# Mutating a minibinder against MsrB

The surface this binder covers on bacterial peptide methionine sulfoxide reductase MsrB is mostly loops, with aromatic side chains beside a stretch rich in glycine and serine. The binder has 64 residues. All structures and outcomes here are computed predictions, not laboratory measurements.

Target sequence: MDREKLKEKLSNDEFDITQNKGTEAPFSGKYLDNKEIGLYRCVCCNAELFSSKHKYDSGSGWPSFYDVISHDNLSLINDTSHGMMRTEVTCANCGSHLGHVFNDGPRPTNLRYCINSLSLKFENESI

Starting binder: ESKLLRDIKKYAKKHGYRIASIPKYLPLNVKNYEIVSIERDPKGKEYVAFITENGATFYVEVER

Co-folded model of the target and the binder:
Amino acid sequence: MDREKLKEKLSNDEFDITQNKGTEAPFSGKYLDNKEIGLYRCVCCNAELFSSKHKYDSGSGWPSFYDVISHDNLSLINDTSHGMMRTEVTCANCGSHLGHVFNDGPRPTNLRYCINSLSLKFENESI
Amino acid sequence: ESKLLRDIKKYAKKHGYRIASIPKYLPLNVKNYEIVSIERDPKGKEYVAFITENGATFYVEVER
């Protein structure tokens, strides 16, 4: 992925989140309260990542998904930063940082993909 | 009712608040947690924040 093209495409905050593994402040993300039906794509490469059908209110302050559109579109990386074992979620197509996945989510998966709004671009399915 | 939810209610009441809403899928059955503070979001809503043993923070909306 060409970093100079990304700098032209993305806001400074989007670039920092996706390329420098930043985290948006809780309750600040534009998609936190989004209830519209549609798809969440990678902001960098437009890969399909999450569906509105998997989105739920976790009480965490970030967009949360209990499942993914395709596991092939995501990569999971162990993250030991800050003295904690967390699993980083990245876009498999372009490597952009998305957030983390936890085992404290609801059935059927028991997973919570805790994702930065700044890593995503929402595509409404309505015409 | 979980011990965590009881503790959150006690904490809220101590500070002059009551529970406004509880997210359906909040992880209330965790064994280890720490109730941290009452925090305010950019829209002015207030929350009791708690941290679970995996380091994740969760929020329960409260009101006066």

Every mutation is made in the best binder so far, called the parent.

## Y47V and Y59N

Binder Y47 and Y59, on neighboring strands, both rest against target F27. Y59 also touches target S60 and forms a backbone hydrogen bond with target G59. Does this mutant bind better or worse?

Worse, by prediction. It has no reliable placement, perhaps because the smaller side chains cover target F27 poorly.

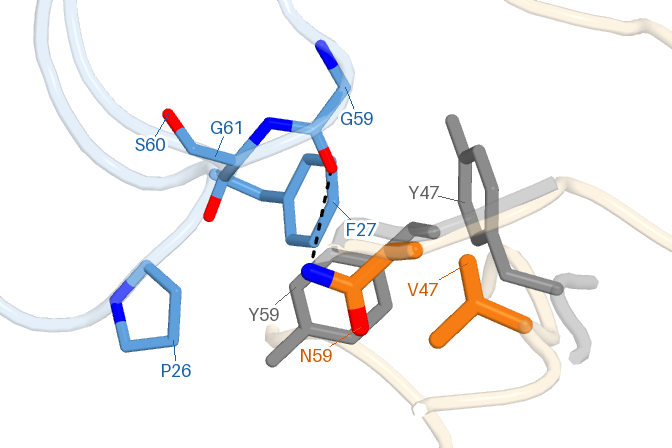
Y59N and Y47V near target F27, G59 and S60, with old side chains gray, new ones orange and target residues blue. Dashes in these pictures mark polar contacts in a single prediction; the text counts only contacts that most of the models share.

## Y25N, L26A and F58H

In a binder loop, Y25 meets target Y56 and P106, while L26 grazes target S58 and G59. F58, on the fourth strand, contacts target G59, S60 and R112. Do these mutations affect binding?

They seem to: predicted binding weakens. The pose is uncertain, possibly because all three give up nonpolar surface.

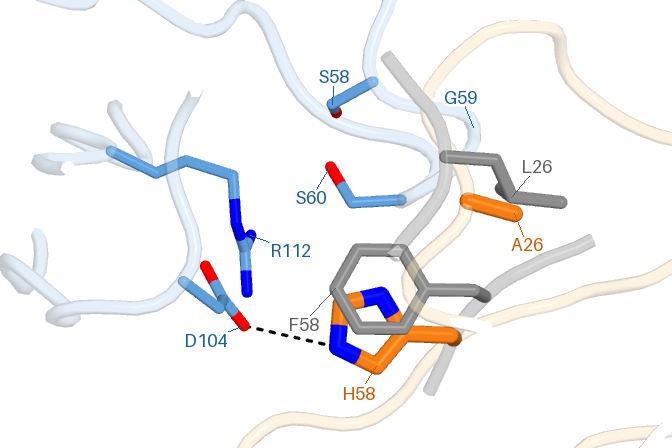
F58H and L26A near target G59, S60 and R112.

## Y25L and F58Y

Is binding preserved when leucine replaces the ring against target Y56 and P106, and the ring beside target S60 and R112 gains a hydroxyl?

No, it is predicted to fall. No dependable pose emerges, and either mutation could be responsible.

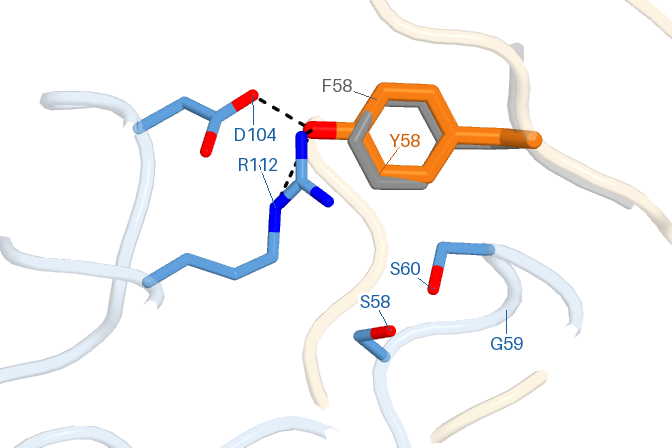
F58Y near target G59, S60 and R112.

## P42F, K43Y and F58T

Binder loop residue P42 leans on target F27, K43 brushes target D33, and F58 lies against target G59, S60 and R112. Gain, loss, or wash?

A computed loss, with no clear docking position. The new loop aromatics apparently cannot make up for the missing strand ring, or may do harm themselves.

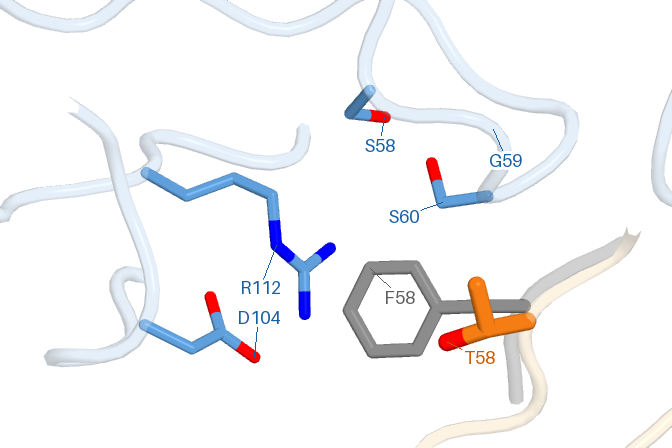
F58T, laid onto the parent's pose, near target G59, S60 and R112.

## F58Y and Y59S

These adjacent binder rings both touch target S60, with F58 reaching target R112 and Y59 target F27. Is binding better or worse after the swap?

It is expected to be worse. Placement is unresolved, and losing the ring against target F27 is one plausible cause.

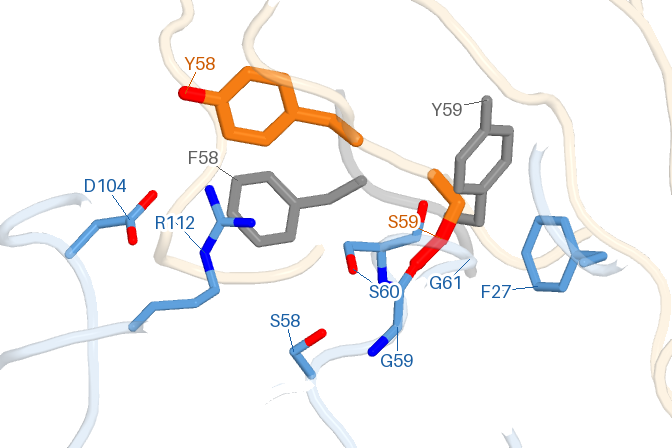
Y59S and F58Y near target F27, S60 and R112.

## P23A, T57I and Y59F

Binder loop residue P23 touches target G59. On the fourth strand, T57 skims target S60 and Y59 meets target F27, G59 and S60. Do these mutations matter?

They appear to: modelled binding improves, and this mutant becomes the parent. A23 contacts target D57, I57 reaches target W62, and F59 adds target P26 while keeping the backbone bond. Binder L26 settles against target G59, though N54 loses its hydrogen bond to target D104. Nonpolar isoleucine against tryptophan may help, but no mutation can be credited alone.

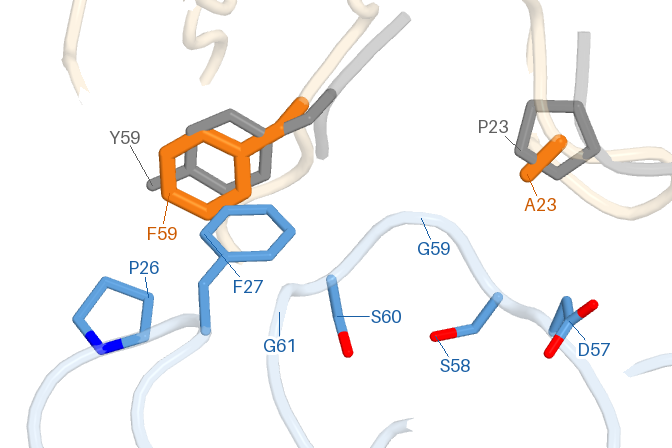
Y59F and P23A near target P26, F27, D57 and G59.

## S21Y and D41S

S21, on the binder's first strand, has no steady contact, while D41, on the second, touches target F27. Is binding preserved?

Preserved and improved in the prediction, so both mutations carry forward. Y21 hydrogen-bonds to target D57, and S41 stays against target F27. Binder N54 gains a hydrogen bond to target N103, and F58 trades target G59 for D104. Tyrosine's reach may help, as may removing a charge beside a nonpolar ring.

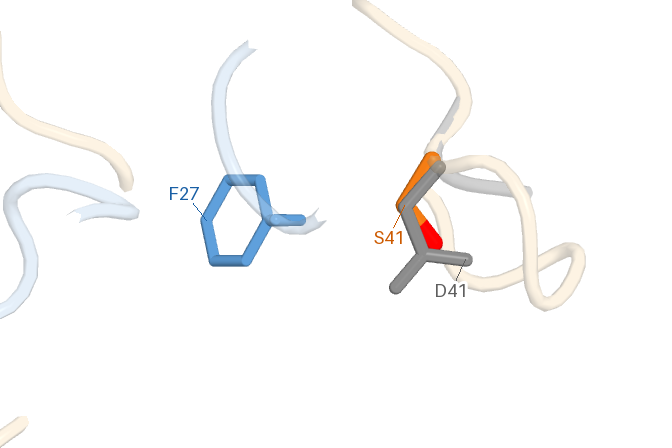
D41S beside target F27.

## L26Y and F59L

Binder L26 rests on target G59, and F59 covers target P26, F27 and S60. Is this pair a gain, a loss, or a wash?

A large predicted loss, leaving no trustworthy pose. Leucine may substitute poorly for a flat ring, or tyrosine may crowd the loop.

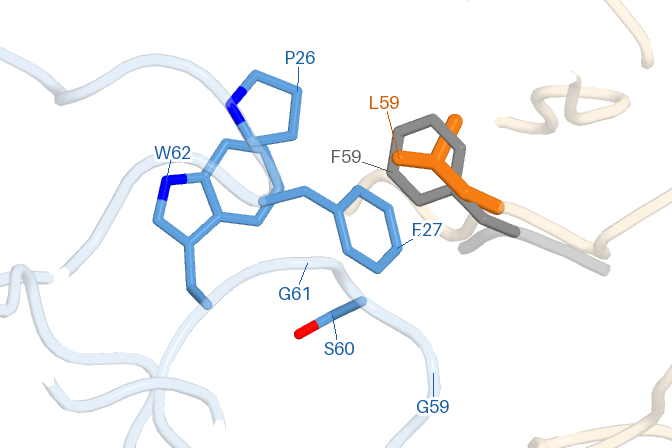
F59L near target P26, F27 and S60.

## A23S and S41T

Binder A23 touches target D57, and S41 touches target F27. Do slightly larger side chains leave binding better or worse?

Worse, as computed. S23 hydrogen-bonds to the backbone of target D57 and T41 retains target F27, so the contacts do not explain the decline.

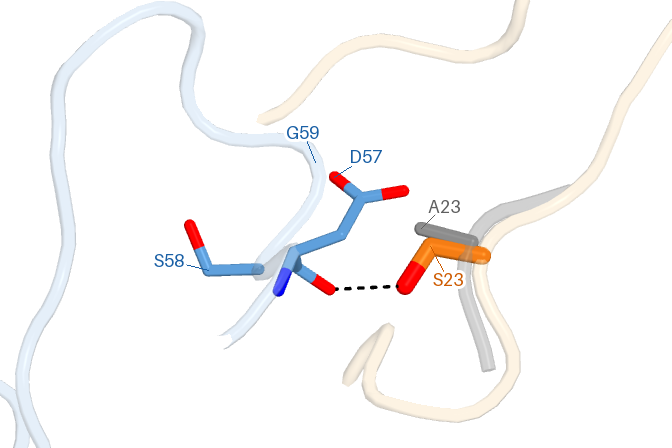
A23S near target D57, S58 and G59.

## A56V and F59Q

On the binder's fourth strand, A56 meets target F102 and F59 meets target P26, F27 and S60. Does replacing them affect binding?

It seems so: predicted binding weakens sharply. The binder cannot be placed reliably, perhaps because polar glutamine suits the rings of target P26 and F27 poorly, or because valine fits badly.

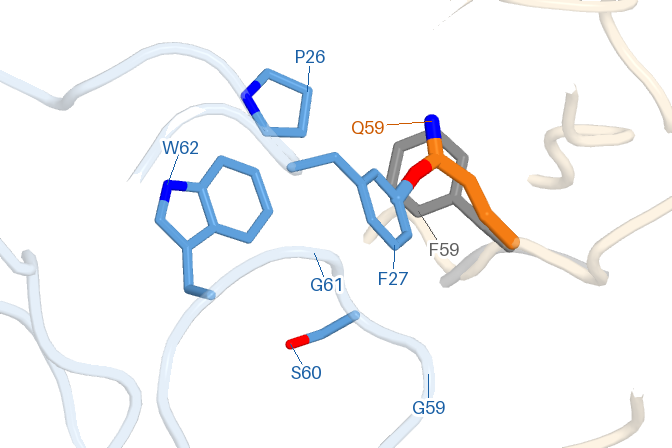
F59Q near target P26, F27 and S60.

## I57L

Binder I57 lies against target W62. Does binding survive moving the side chain's branch point?

Yes, predicted binding is essentially preserved, and the parent stays. L57 still contacts target W62, suggesting that either aliphatic shape serves. Binder N54 loses its hydrogen bond to target N103 at little apparent cost.

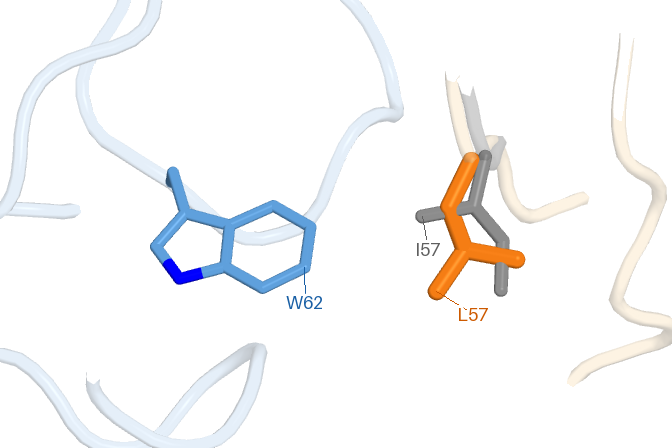
I57L beside target W62.

## F58D and F59L

Binder F58 contacts target S60, D104 and R112, next to F59 on target P26, F27 and S60. Gain, loss, or wash?

A large computed loss, without a settled pose. Both rings are gone, and aspartate might be repelled by target D104 despite the nearby arginine.

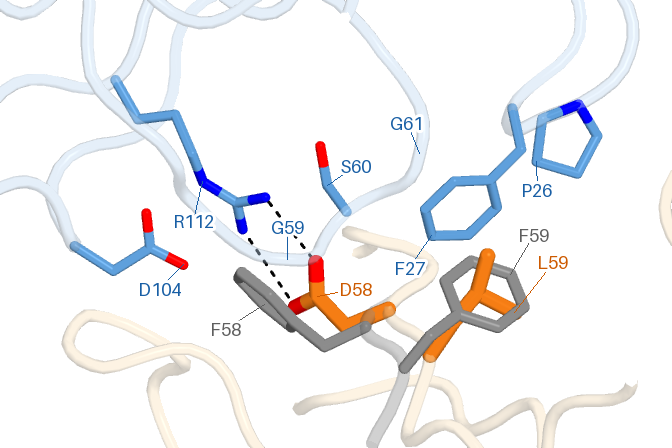
F59L and F58D near target F27, D104 and R112.

## A23L, A56P and F59Y

Binder A23 touches target D57, A56 target F102, and F59 target P26, F27 and S60. Does this mutant bind better or worse?

Worse, in the prediction. Those contacts persist, but binder Y21 and N54 lose their hydrogen bonds and L26 leaves target G59. Leucine's bulk or proline's constrained backbone may displace neighboring residues.

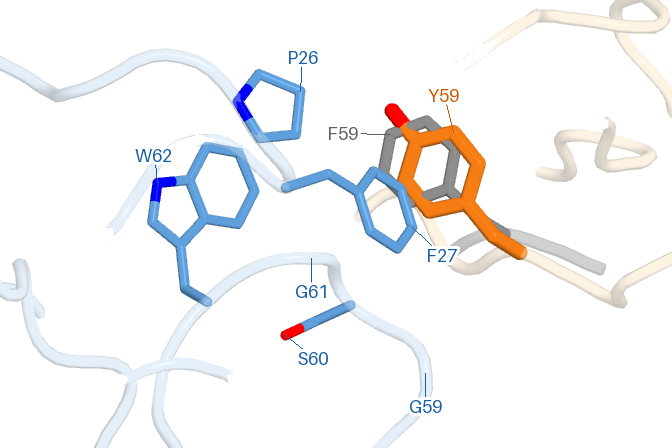
F59Y near target P26, F27 and S60.

## A49K

A49, on the binder's third strand, makes no lasting contact with the target. Does lysine here affect binding?

It seems to: computed binding improves, making this the new parent. K49 has no steady contact either, while binder N54 exchanges its hydrogen bond to target N103 for packing against target M85. The effect may be indirect, as the contacts offer no clear explanation.

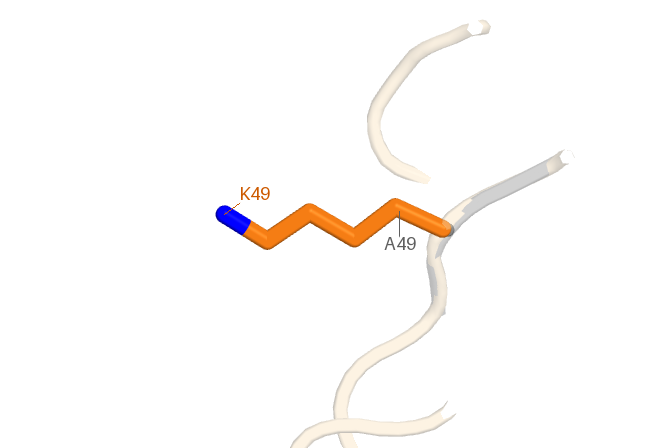
A49K, with no target residue close enough to draw.

## L26A, E46L and A56G

Binder L26 touches target G59, A56 touches target F102, and third-strand E46 has no steady partner. Is binding preserved?

Yes, it is predicted to be about equal, and the parent is kept. A26 only grazes target D57 and S58, G56 only brushes target F102 and R112, and L46 remains unengaged. Binder N54 leaves target M85 and F58 leaves target D104, so the lost packing seems to be secondary.

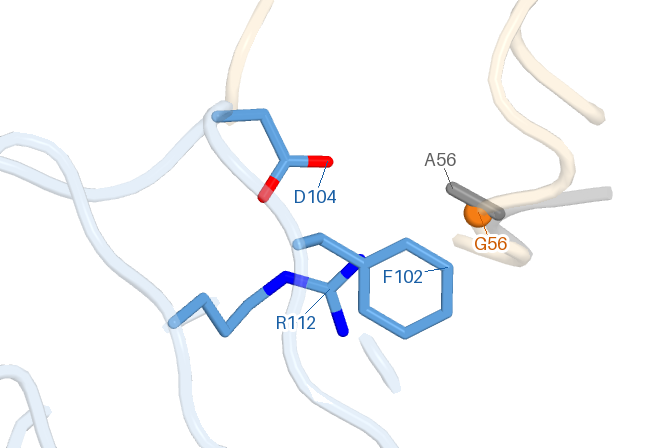
A56G near target F102, D104 and R112.

## A23N, N54E and F59S

Binder A23 meets target D57, loop residue N54 meets target M85, and F59 covers target P26, F27 and S60. Gain, loss, or wash?

A predicted loss. N23 hydrogen-bonds to the backbone of target D57 and touches target G59, but binder Y21 loses its bond. S59 keeps target F27 and the backbone bond while losing target P26 and S60, and E54 sits near target D104. Thinner packing and repulsion between the acids may both contribute.

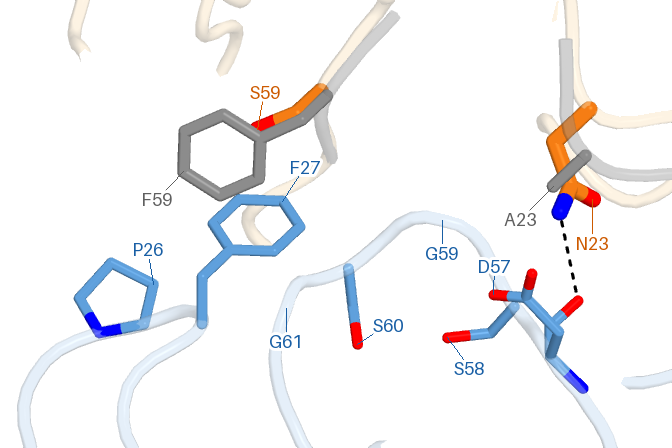
F59S and A23N near target F27, D57 and G59.

## S21Y, P23A, D41S, A49K, T57I and Y59F together

The best design is the A49K mutant, which carries these six mutations. It is predicted to bind far better than the start, through a confidently modelled interface.

Final binder: ESKLLRDIKKYAKKHGYRIAYIAKYLPLNVKNYEIVSIERSPKGKEYVKFITENGAIFFVEVER

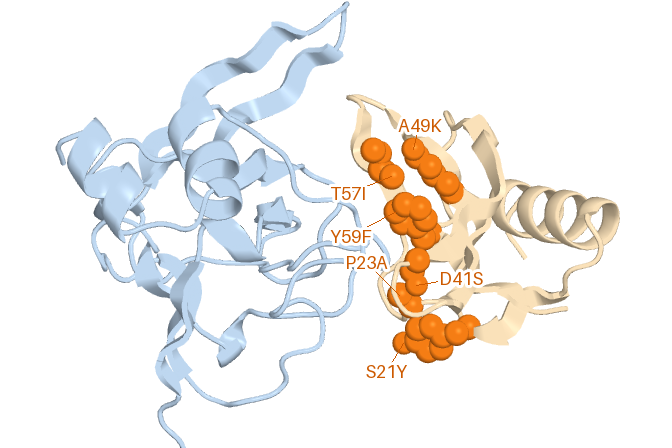
The final complex, with the target pale blue, the binder pale orange and side chains that differ from the start as orange spheres.

## What does this target want from a binder?

The predictions favor a strand that hydrogen-bonds to the backbone of target G59 and presents nonpolar side chains: isoleucine or leucine at 57 for target W62, phenylalanine at 58 for target S60, D104 and R112, and phenylalanine at 59 for target P26 and F27.

Around this strand, the favored design sets Y21 and a small A23 against target D57, and Y25 against target Y56 and P106. Binder S41, P42 and Y47 gather around target F27, and K43 forms a salt bridge with target D33. Lysine is favored at 49 even without a steady contact.

The predictions discourage replacing the rings at 58 and 59 with smaller or polar groups, and may disfavor bulk at 23, proline at 56 and acids near target D104. These warnings all come from combined mutations, so each one's individual cost remains uncertain.